# Reading a nanobody interface, one mutation at a time

The target is a DUF4087 domain-containing protein from Pseudomonas, possibly just one domain of it.

Target sequence: MRLFRISGSVALLTVSLTSLANAAQPAEERLCGWYENSAPRVINLIDHEGSWKIATADGYNAPGQKPVFRSSQWIRTNGDYGYGCACVSGELDEQTHTVNAITTATARTLSACRADTTLREPSMLKGKNVVGAIVM

Starting nanobody sequence: EVQLQESGGGLVQAGGSLRLSCAASGSISSYDSMGWYRQAPGKQREVVAVISSGGSTYYVDSVKGRFTISRDNAKNTVYLQMNSLKPEDTAVYYCNVQTLQPFVPTEWGKGTLVTVSS

This is the structural model for those sequences.
């Protein structure tokens, strides 16, 4: 009774698992959450699973149109750096938590992300010394 | 402001090749991505290929292996080499430029028509 079904299924499962990672999923996926530009050329999309890299200081920059925000859709934390609410669609790399490409992007109201209790709004409090239990 | 000048569209037979060019001028020092999009009659505009300032590329699956995007940063020009053209590639092709800055709108070209006859 393992002879027919188990043998055939095991062979198929093995091949499927090895090729499934990212290569078998070229289709668009959509991420929604906090789009944070925290430093020059450092951009992440922060959803319920965590942080997805869009651009990094070492020169990575996901190809594709990034969302464009109105001033009411953006919280400034340092000059023009800050964060807003957005959705991006494109190709994702789950292993590296990286956005490999953006095919579409939409800026959204801040309330869209604030209404989602699974999201953690980025901190505006950076750059202060945090030593031991004393903050400030 | 940025101005985009597209060229290279036209009529070509299936299996043929065409090279599109798009020169950007104006306030271009902050650009990170340049791209090609297309719109066929009755369809929404879709991404074709995008290239970042660091050279990372993206292609829609239907053009992979046939189209090549490249850029000349000294000339602020993006190119699309289109080989093995098919009738379904018939569309108006638009270029754009994008920045990492959150408030700068995407700038679009006026488009160039590519017609692929069978």
């Amino acid at each position: 009774m393992r002879l027919f079904r188990i043998s055939g299924s095991v062979a198929l499962l093995t091949v499927s698992l090895t090729s499934l990672a990212n290569a078998a999923q070229p289709a668009e996926e959509r991420l929604c959450g906090w789009y944070e530009n925290s430093a020059p050329r450092v951009i992440n999309l922060i959803d319920h699973e965590g942080s997805w890299k869009i651009a990094t200081a070492d020169g990575y920059n996901a190809p594709g149109q990034k969302p464009v925000f109105r001033s009411s859709q953006w919280i400034r934390t340092n000059g023009d750096y800050g964060y807003g609410c957005a959705c991006v669609s494109g190709e994702l790399d789950e292993q590296t938590h990286t956005v490999n490409a953006i095919t579409t992007a939409t800026a959204r109201t801040l309330s869209a992300c604030r209404a989602d209790t699974t999201l953690r709004e980025p901190s505006m409090l950076k750059g202060k010394n945090v030593v031991g239990a004393i903050v400030m | 402001e940025v101005q985009l000048q597209e060229s290279g569209g036209g009529l070509v037979q299936a299996g043929g090749s065409l090279r599109l060019s798009c020169a950007a001028s104006g306030s271009i020092s902050s650009y990170d991505s340049m791209g090609w999009y297309r719109q066929a009659p009755g369809k929404q505009r879709e991404v074709v290929a995008v290239i970042s300032s660091g050279g990372s590329t993206y292609y829609v699956d239907s053009v992979k292996g046939r189209f090549t995007i490249s850029r000349d940063n000294a000339k602020n020009t993006v190119y699309l080499q289109m080989n093995s053209l098919k009738p379904e590639d018939t569309a108006v092709y638009y270029c754009n430029v994008q920045t990492l800055q959150p408030f700068v709108p995407t700038e679009w070209g006026k488009g160039t028509l590519v017609t692929v006859s069978s």

Every structure here is a model, and each gain, loss or tie in binding is computed rather than measured. Residues are numbered sequentially along each chain, not by an antibody scheme.

The starting binder lays its CDR3 loop across the target: L100 meets target R41 and I43, Q98 and T106 hydrogen-bond to target Q65, and P102 and F103 lie by target F69 and W74. In CDR2, V50 and Y58 rest against target P63, while D32 in CDR1 forms a salt bridge with target R41. This is our first working design.

## 1. T99→Q

Binder T99, in CDR3, only grazes target K66. Is T99→Q a good or bad idea for binding?

Prediction: Neither, really. Binding holds steady.

The glutamine finds no lasting partner, though binder L100 now touches target N61. The extra reach seems to buy little, so T99 stays.

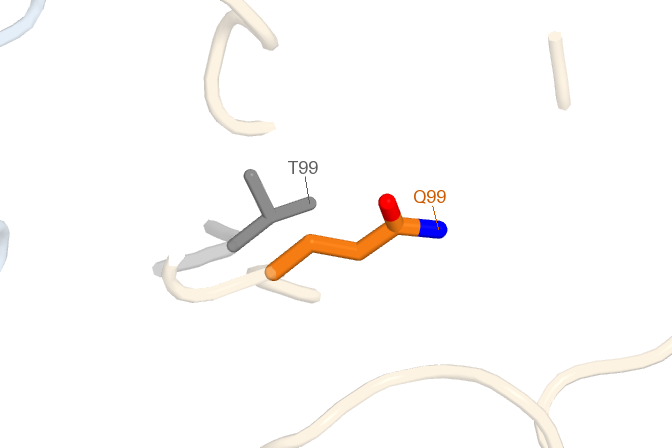
Binder T99→Q, with no target residue near enough to draw; close-ups show old side chains in gray, new ones in orange and target residues in blue. The close-ups each come from a single predicted structure, whose polar contacts are dashed; the text follows the consensus of the predictions, so the two can differ.

## 2. P102→Y

Binder P102, in CDR3, leans on target W74 and makes a backbone-to-backbone hydrogen bond with target F69. Is P102→Y an upgrade?

Prediction: No, a downgrade.

The variant cannot be placed reliably on the target. Proline's compact, rigid ring may hold the backbone ready for that bond, which a bulky tyrosine might not. P102 stays.

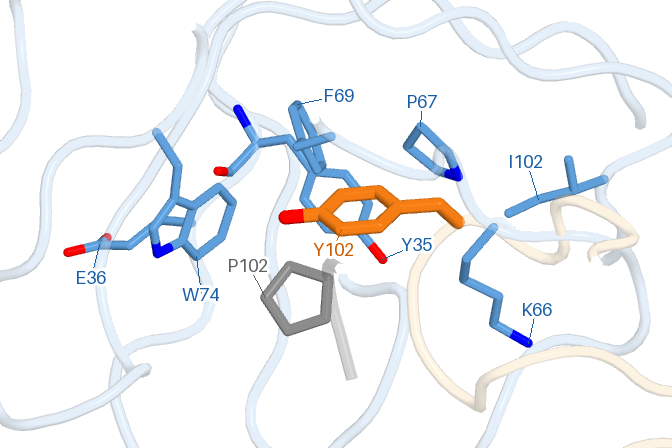
P102→Y overlaid on the earlier design's pose, near target Y35, F69 and W74.

## 3. Q98→K

Binder Q98, in CDR3, lies against target Q65 and hydrogen-bonds to its backbone. What happens if we go with Q98→K?

Prediction: Binding gets weaker.

No trustworthy pose emerges. Lysine gives up an amide that can both donate and accept hydrogen bonds, and its charge may be unwelcome near target K66. We keep Q98.

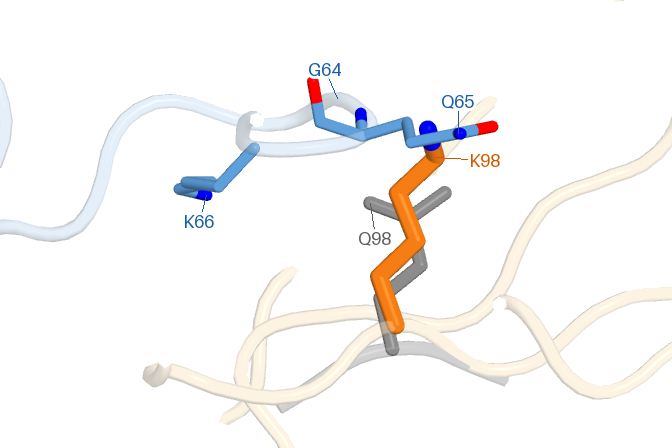
Q98→K overlaid on the earlier design's pose, beside target G64, Q65 and K66.

## 4. Q101→N

Binder Q101, in CDR3, has no consistent contact with the target. Does Q101→N weaken the interaction?

Prediction: No, the interaction tightens.

Asparagine has no consistent partner either, but neighboring P102 now nestles against target F69. The shorter side chain may help the loop settle, an indirect effect at most. This becomes the working design.

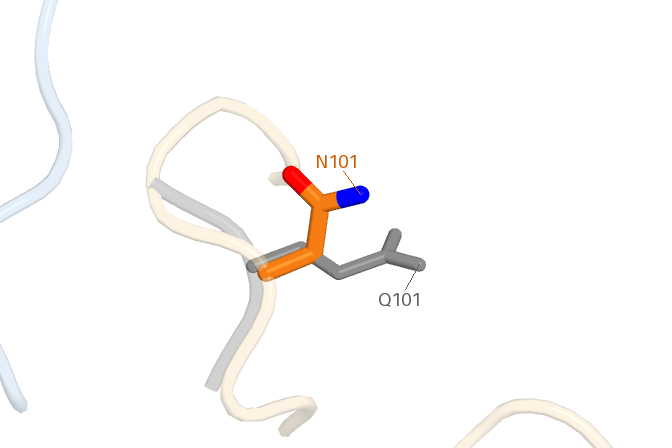
Q101→N, with no target residue close enough to appear.

## 5. Q98→V

In the current working design, binder Q98 just brushes target G64, Q65 and K66. How does Q98→V look for binding?

Prediction: Poor; binding deteriorates.

Valine makes no lasting target contact, and new hydrogen bonds from binder D32 and S33 to target N61 do not compensate. Taken with lysine, this suggests the position suits a neutral, polar side chain that can reach the target's backbone. Q98 stays.

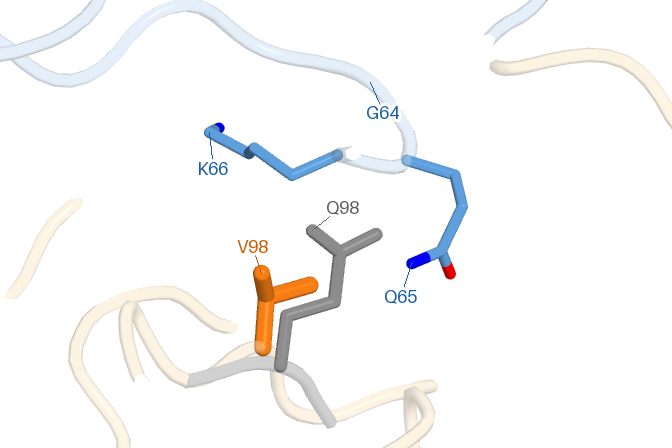
Q98→V beside target G64, Q65 and K66.

## 6. F103→Y

Binder F103, in CDR3, sits among target F69, W74, R76 and D80. Would swapping in the F103→Y variant improve the working design?

Prediction: No, a setback.

The model is unsure where this variant sits. Tyrosine adds only a hydroxyl, so the site may lack room for it or resist burying a polar group. The mutation is dropped.

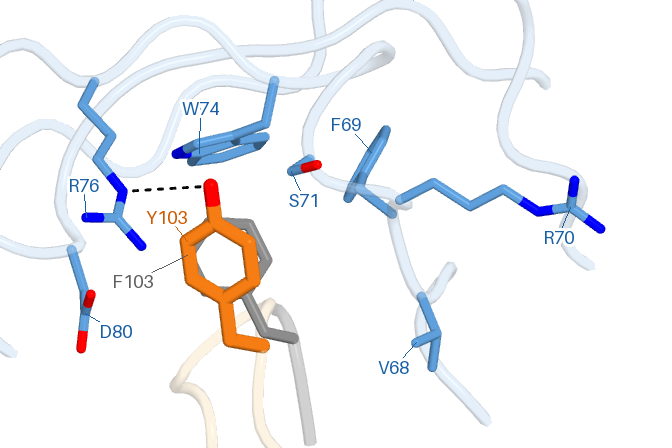
F103→Y among target F69, W74, R76 and D80.

## 7. L100→W

Binder L100, in CDR3, covers target R41, I43, A55 and K66. L100→W: good idea or bad?

Prediction: Bad idea; binding drops sharply.

No dependable pose is found. Small hydrophobic residues and the carbon stems of arginine and lysine make a greasy patch, but tryptophan's fused rings are probably too large for it. L100 stays.

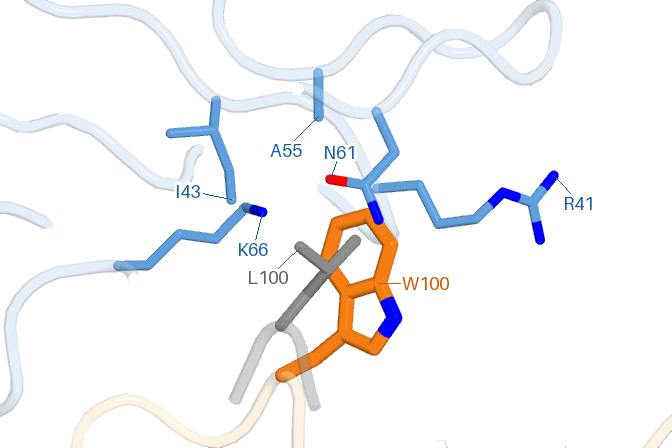
L100→W near target R41, I43, A55 and K66.

## 8. T106→L

Binder T106, in CDR3, now makes only glancing contact with target Q65. Is T106→L an upgrade?

Prediction: No, more of a sidegrade.

Leucine rests against target Q65, with a backbone hydrogen bond to it. Binder S33 also bonds to target N61, and binder P105 meets target V68. The added contacts bring no clear gain, so T106 stays.

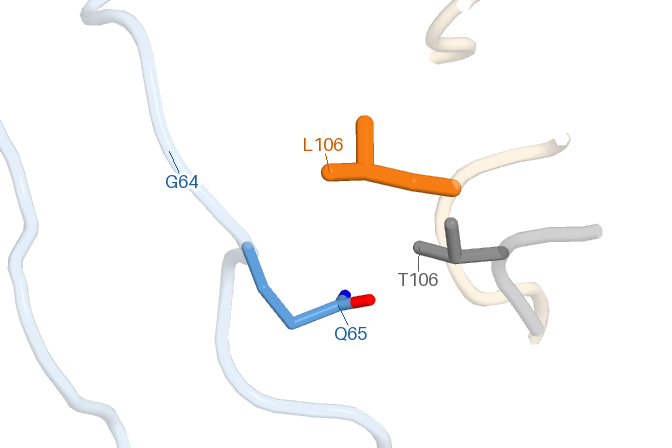
T106→L beside target G64 and Q65.

## 9. L100→F

Binder L100 still spans target R41, I43, A55 and K66. What does L100→F do to binding?

Prediction: Nothing really; it is roughly unchanged.

Phenylalanine covers much the same patch, trading target K66 for N61, while binder W108 gains a hydrogen bond to target Q65. A single ring apparently fits where tryptophan does not, but offers no advantage. We keep leucine.

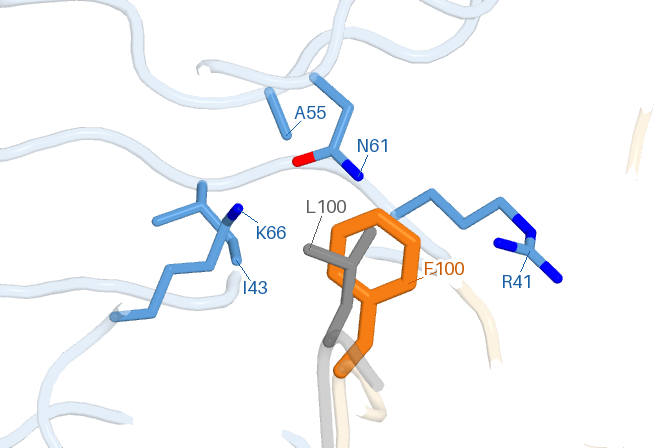
L100→F near target R41, I43, A55, N61 and K66.

## 10. F103→W

Binder F103 remains against target F69, W74, R76 and D80. Does F103→W weaken the interaction?

Prediction: Yes, and severely.

The variant has no convincing placement. Tyrosine and tryptophan both add size and a polar group, and the bigger one fares worse, which suggests crowding. The mutation is dropped.

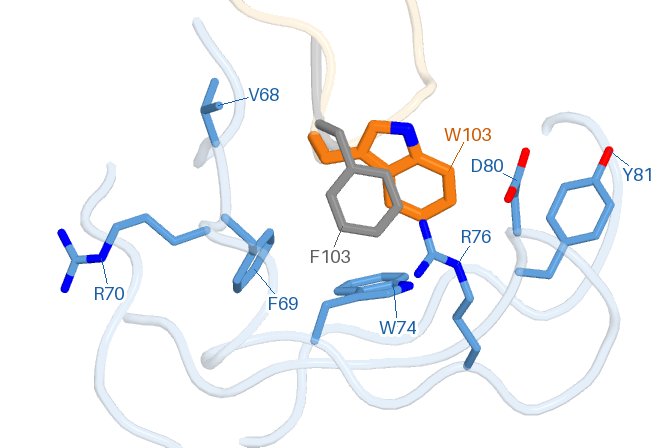
F103→W among target F69, W74, R76 and D80.

## 11. P105→I

Binder P105, in CDR3, lightly brushes target V68. How does P105→I look for binding?

Prediction: Very poor; binding deteriorates steeply.

The pose becomes uncertain. So faint a contact hardly explains the loss; proline more likely matters by holding CDR3 in shape. P105 stays.

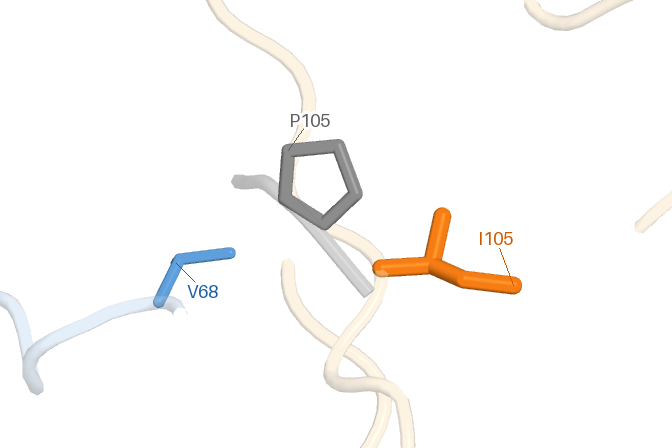
P105→I overlaid on the earlier design's pose, beside target V68.

## 12. S52→T

Binder S52, in CDR2, has no regular partner on the target. Would the S52→T variant improve on the working design?

Prediction: Yes, an improvement.

Threonine only skims target N61, but binder Q98 now hydrogen-bonds to the backbone of target G64, and framework W108 leans on target Q65. The added methyl group may subtly reseat the binder. We carry T52 forward alongside N101.

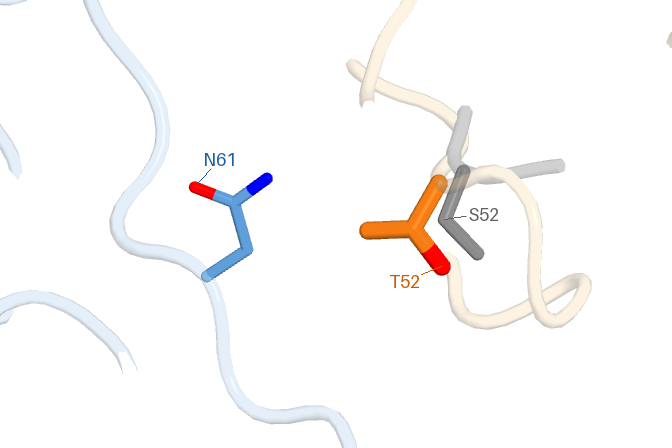
S52→T beside target N61.

## 13. F103→L

In this working design, binder F103 contacts target F69, R70, W74 and R76. Is F103→L a good or bad idea?

Prediction: Good idea; affinity rises substantially.

Leucine keeps target F69 and W74 and touches D80. Binder N101 now hydrogen-bonds to target D80, and P102 reaches target Y35 and N37. A smaller hydrophobic side chain plausibly lets the whole loop tip sit closer, consistent with the losses for tyrosine and tryptophan. L103 joins the working design.

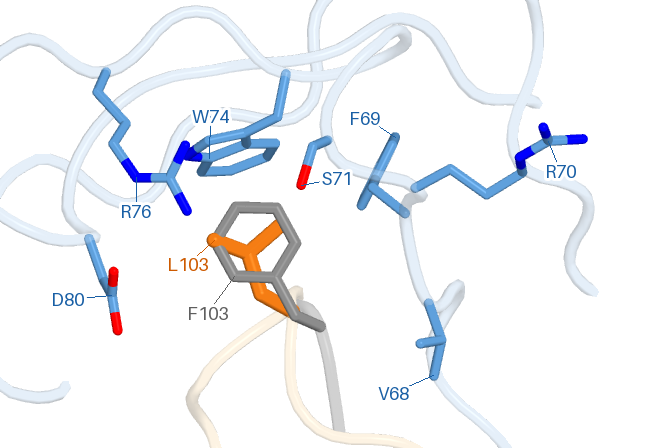
F103→L among target F69, R70, W74, R76 and D80.

## 14. D32→Y

Binder D32, in CDR1, forms a salt bridge with target R41. Is D32→Y an upgrade?

Prediction: No, a major downgrade.

Tyrosine hydrogen-bonds to target R41 and lies against it and N61, but the charge pairing is gone, and framework V47 loses target G64. The larger residue may push the binder out of position. D32 stays.

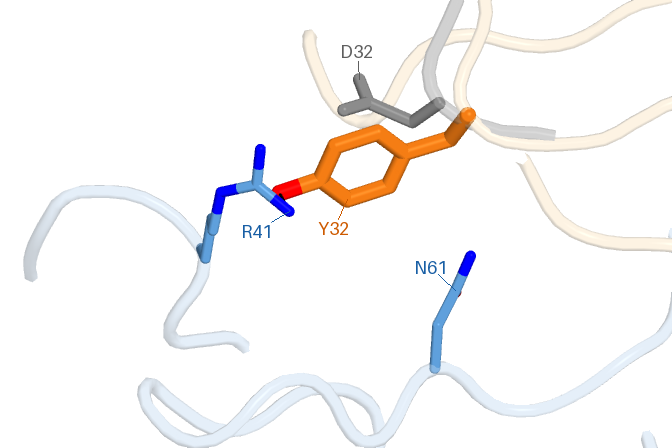
D32→Y beside target R41 and N61.

## 15. D32→E

Binder D32 is still paired with target R41. What happens if we go with D32→E?

Prediction: Binding gets much weaker.

Glutamate keeps the salt bridge and adds a backbone hydrogen bond with target N61. Yet binder Y37, V47 and Q98 all lose their hold on target G64. Charge alone is evidently not enough: both longer replacements seem to disturb the fit elsewhere. We keep D32.

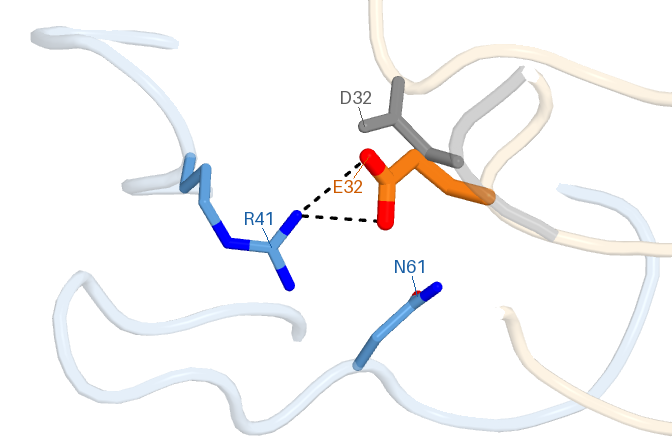
D32→E beside target R41 and N61.

## What this target wants

The best design carries S52→T + Q101→N + F103→L. It has a confidently modelled interface and is predicted to bind far better than the starting nanobody.

Final sequence: EVQLQESGGGLVQAGGSLRLSCAASGSISSYDSMGWYRQAPGKQREVVAVITSGGSTYYVDSVKGRFTISRDNAKNTVYLQMNSLKPEDTAVYYCNVQTLNPLVPTEWGKGTLVTVSS

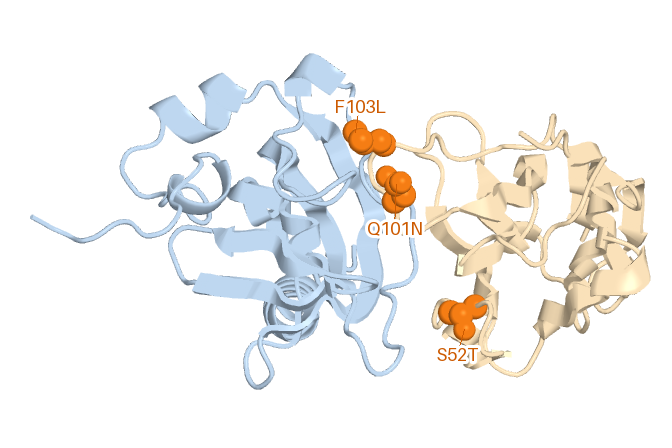
The final complex, with the target in pale blue, the binder in pale orange and the mutated side chains as orange spheres.

The predictions favor a compact CDR3 tip: leucine at 103 against target F69 and W74, proline at 102 bonded to the backbone of target F69, and asparagine at 101 facing target D80. Binder position 100 suits leucine or phenylalanine over target R41, I43 and A55.

Around the tip, the models favor a short aspartate at 32 for target R41, glutamine at 98 for the backbone of target G64 and K66, threonine at 52 and proline at 105. Binder Y37, V47, V50, Y58 and W108 support the interface along target P63 to Q65, though their alternatives are untested.

The predictions argue against tryptophan at 100, aromatic rings at 103, lysine or valine at 98, lengthening residue 32, and replacing the CDR3 prolines with bulkier residues. On this target, small adjustments in fit are predicted to help more than added bulk.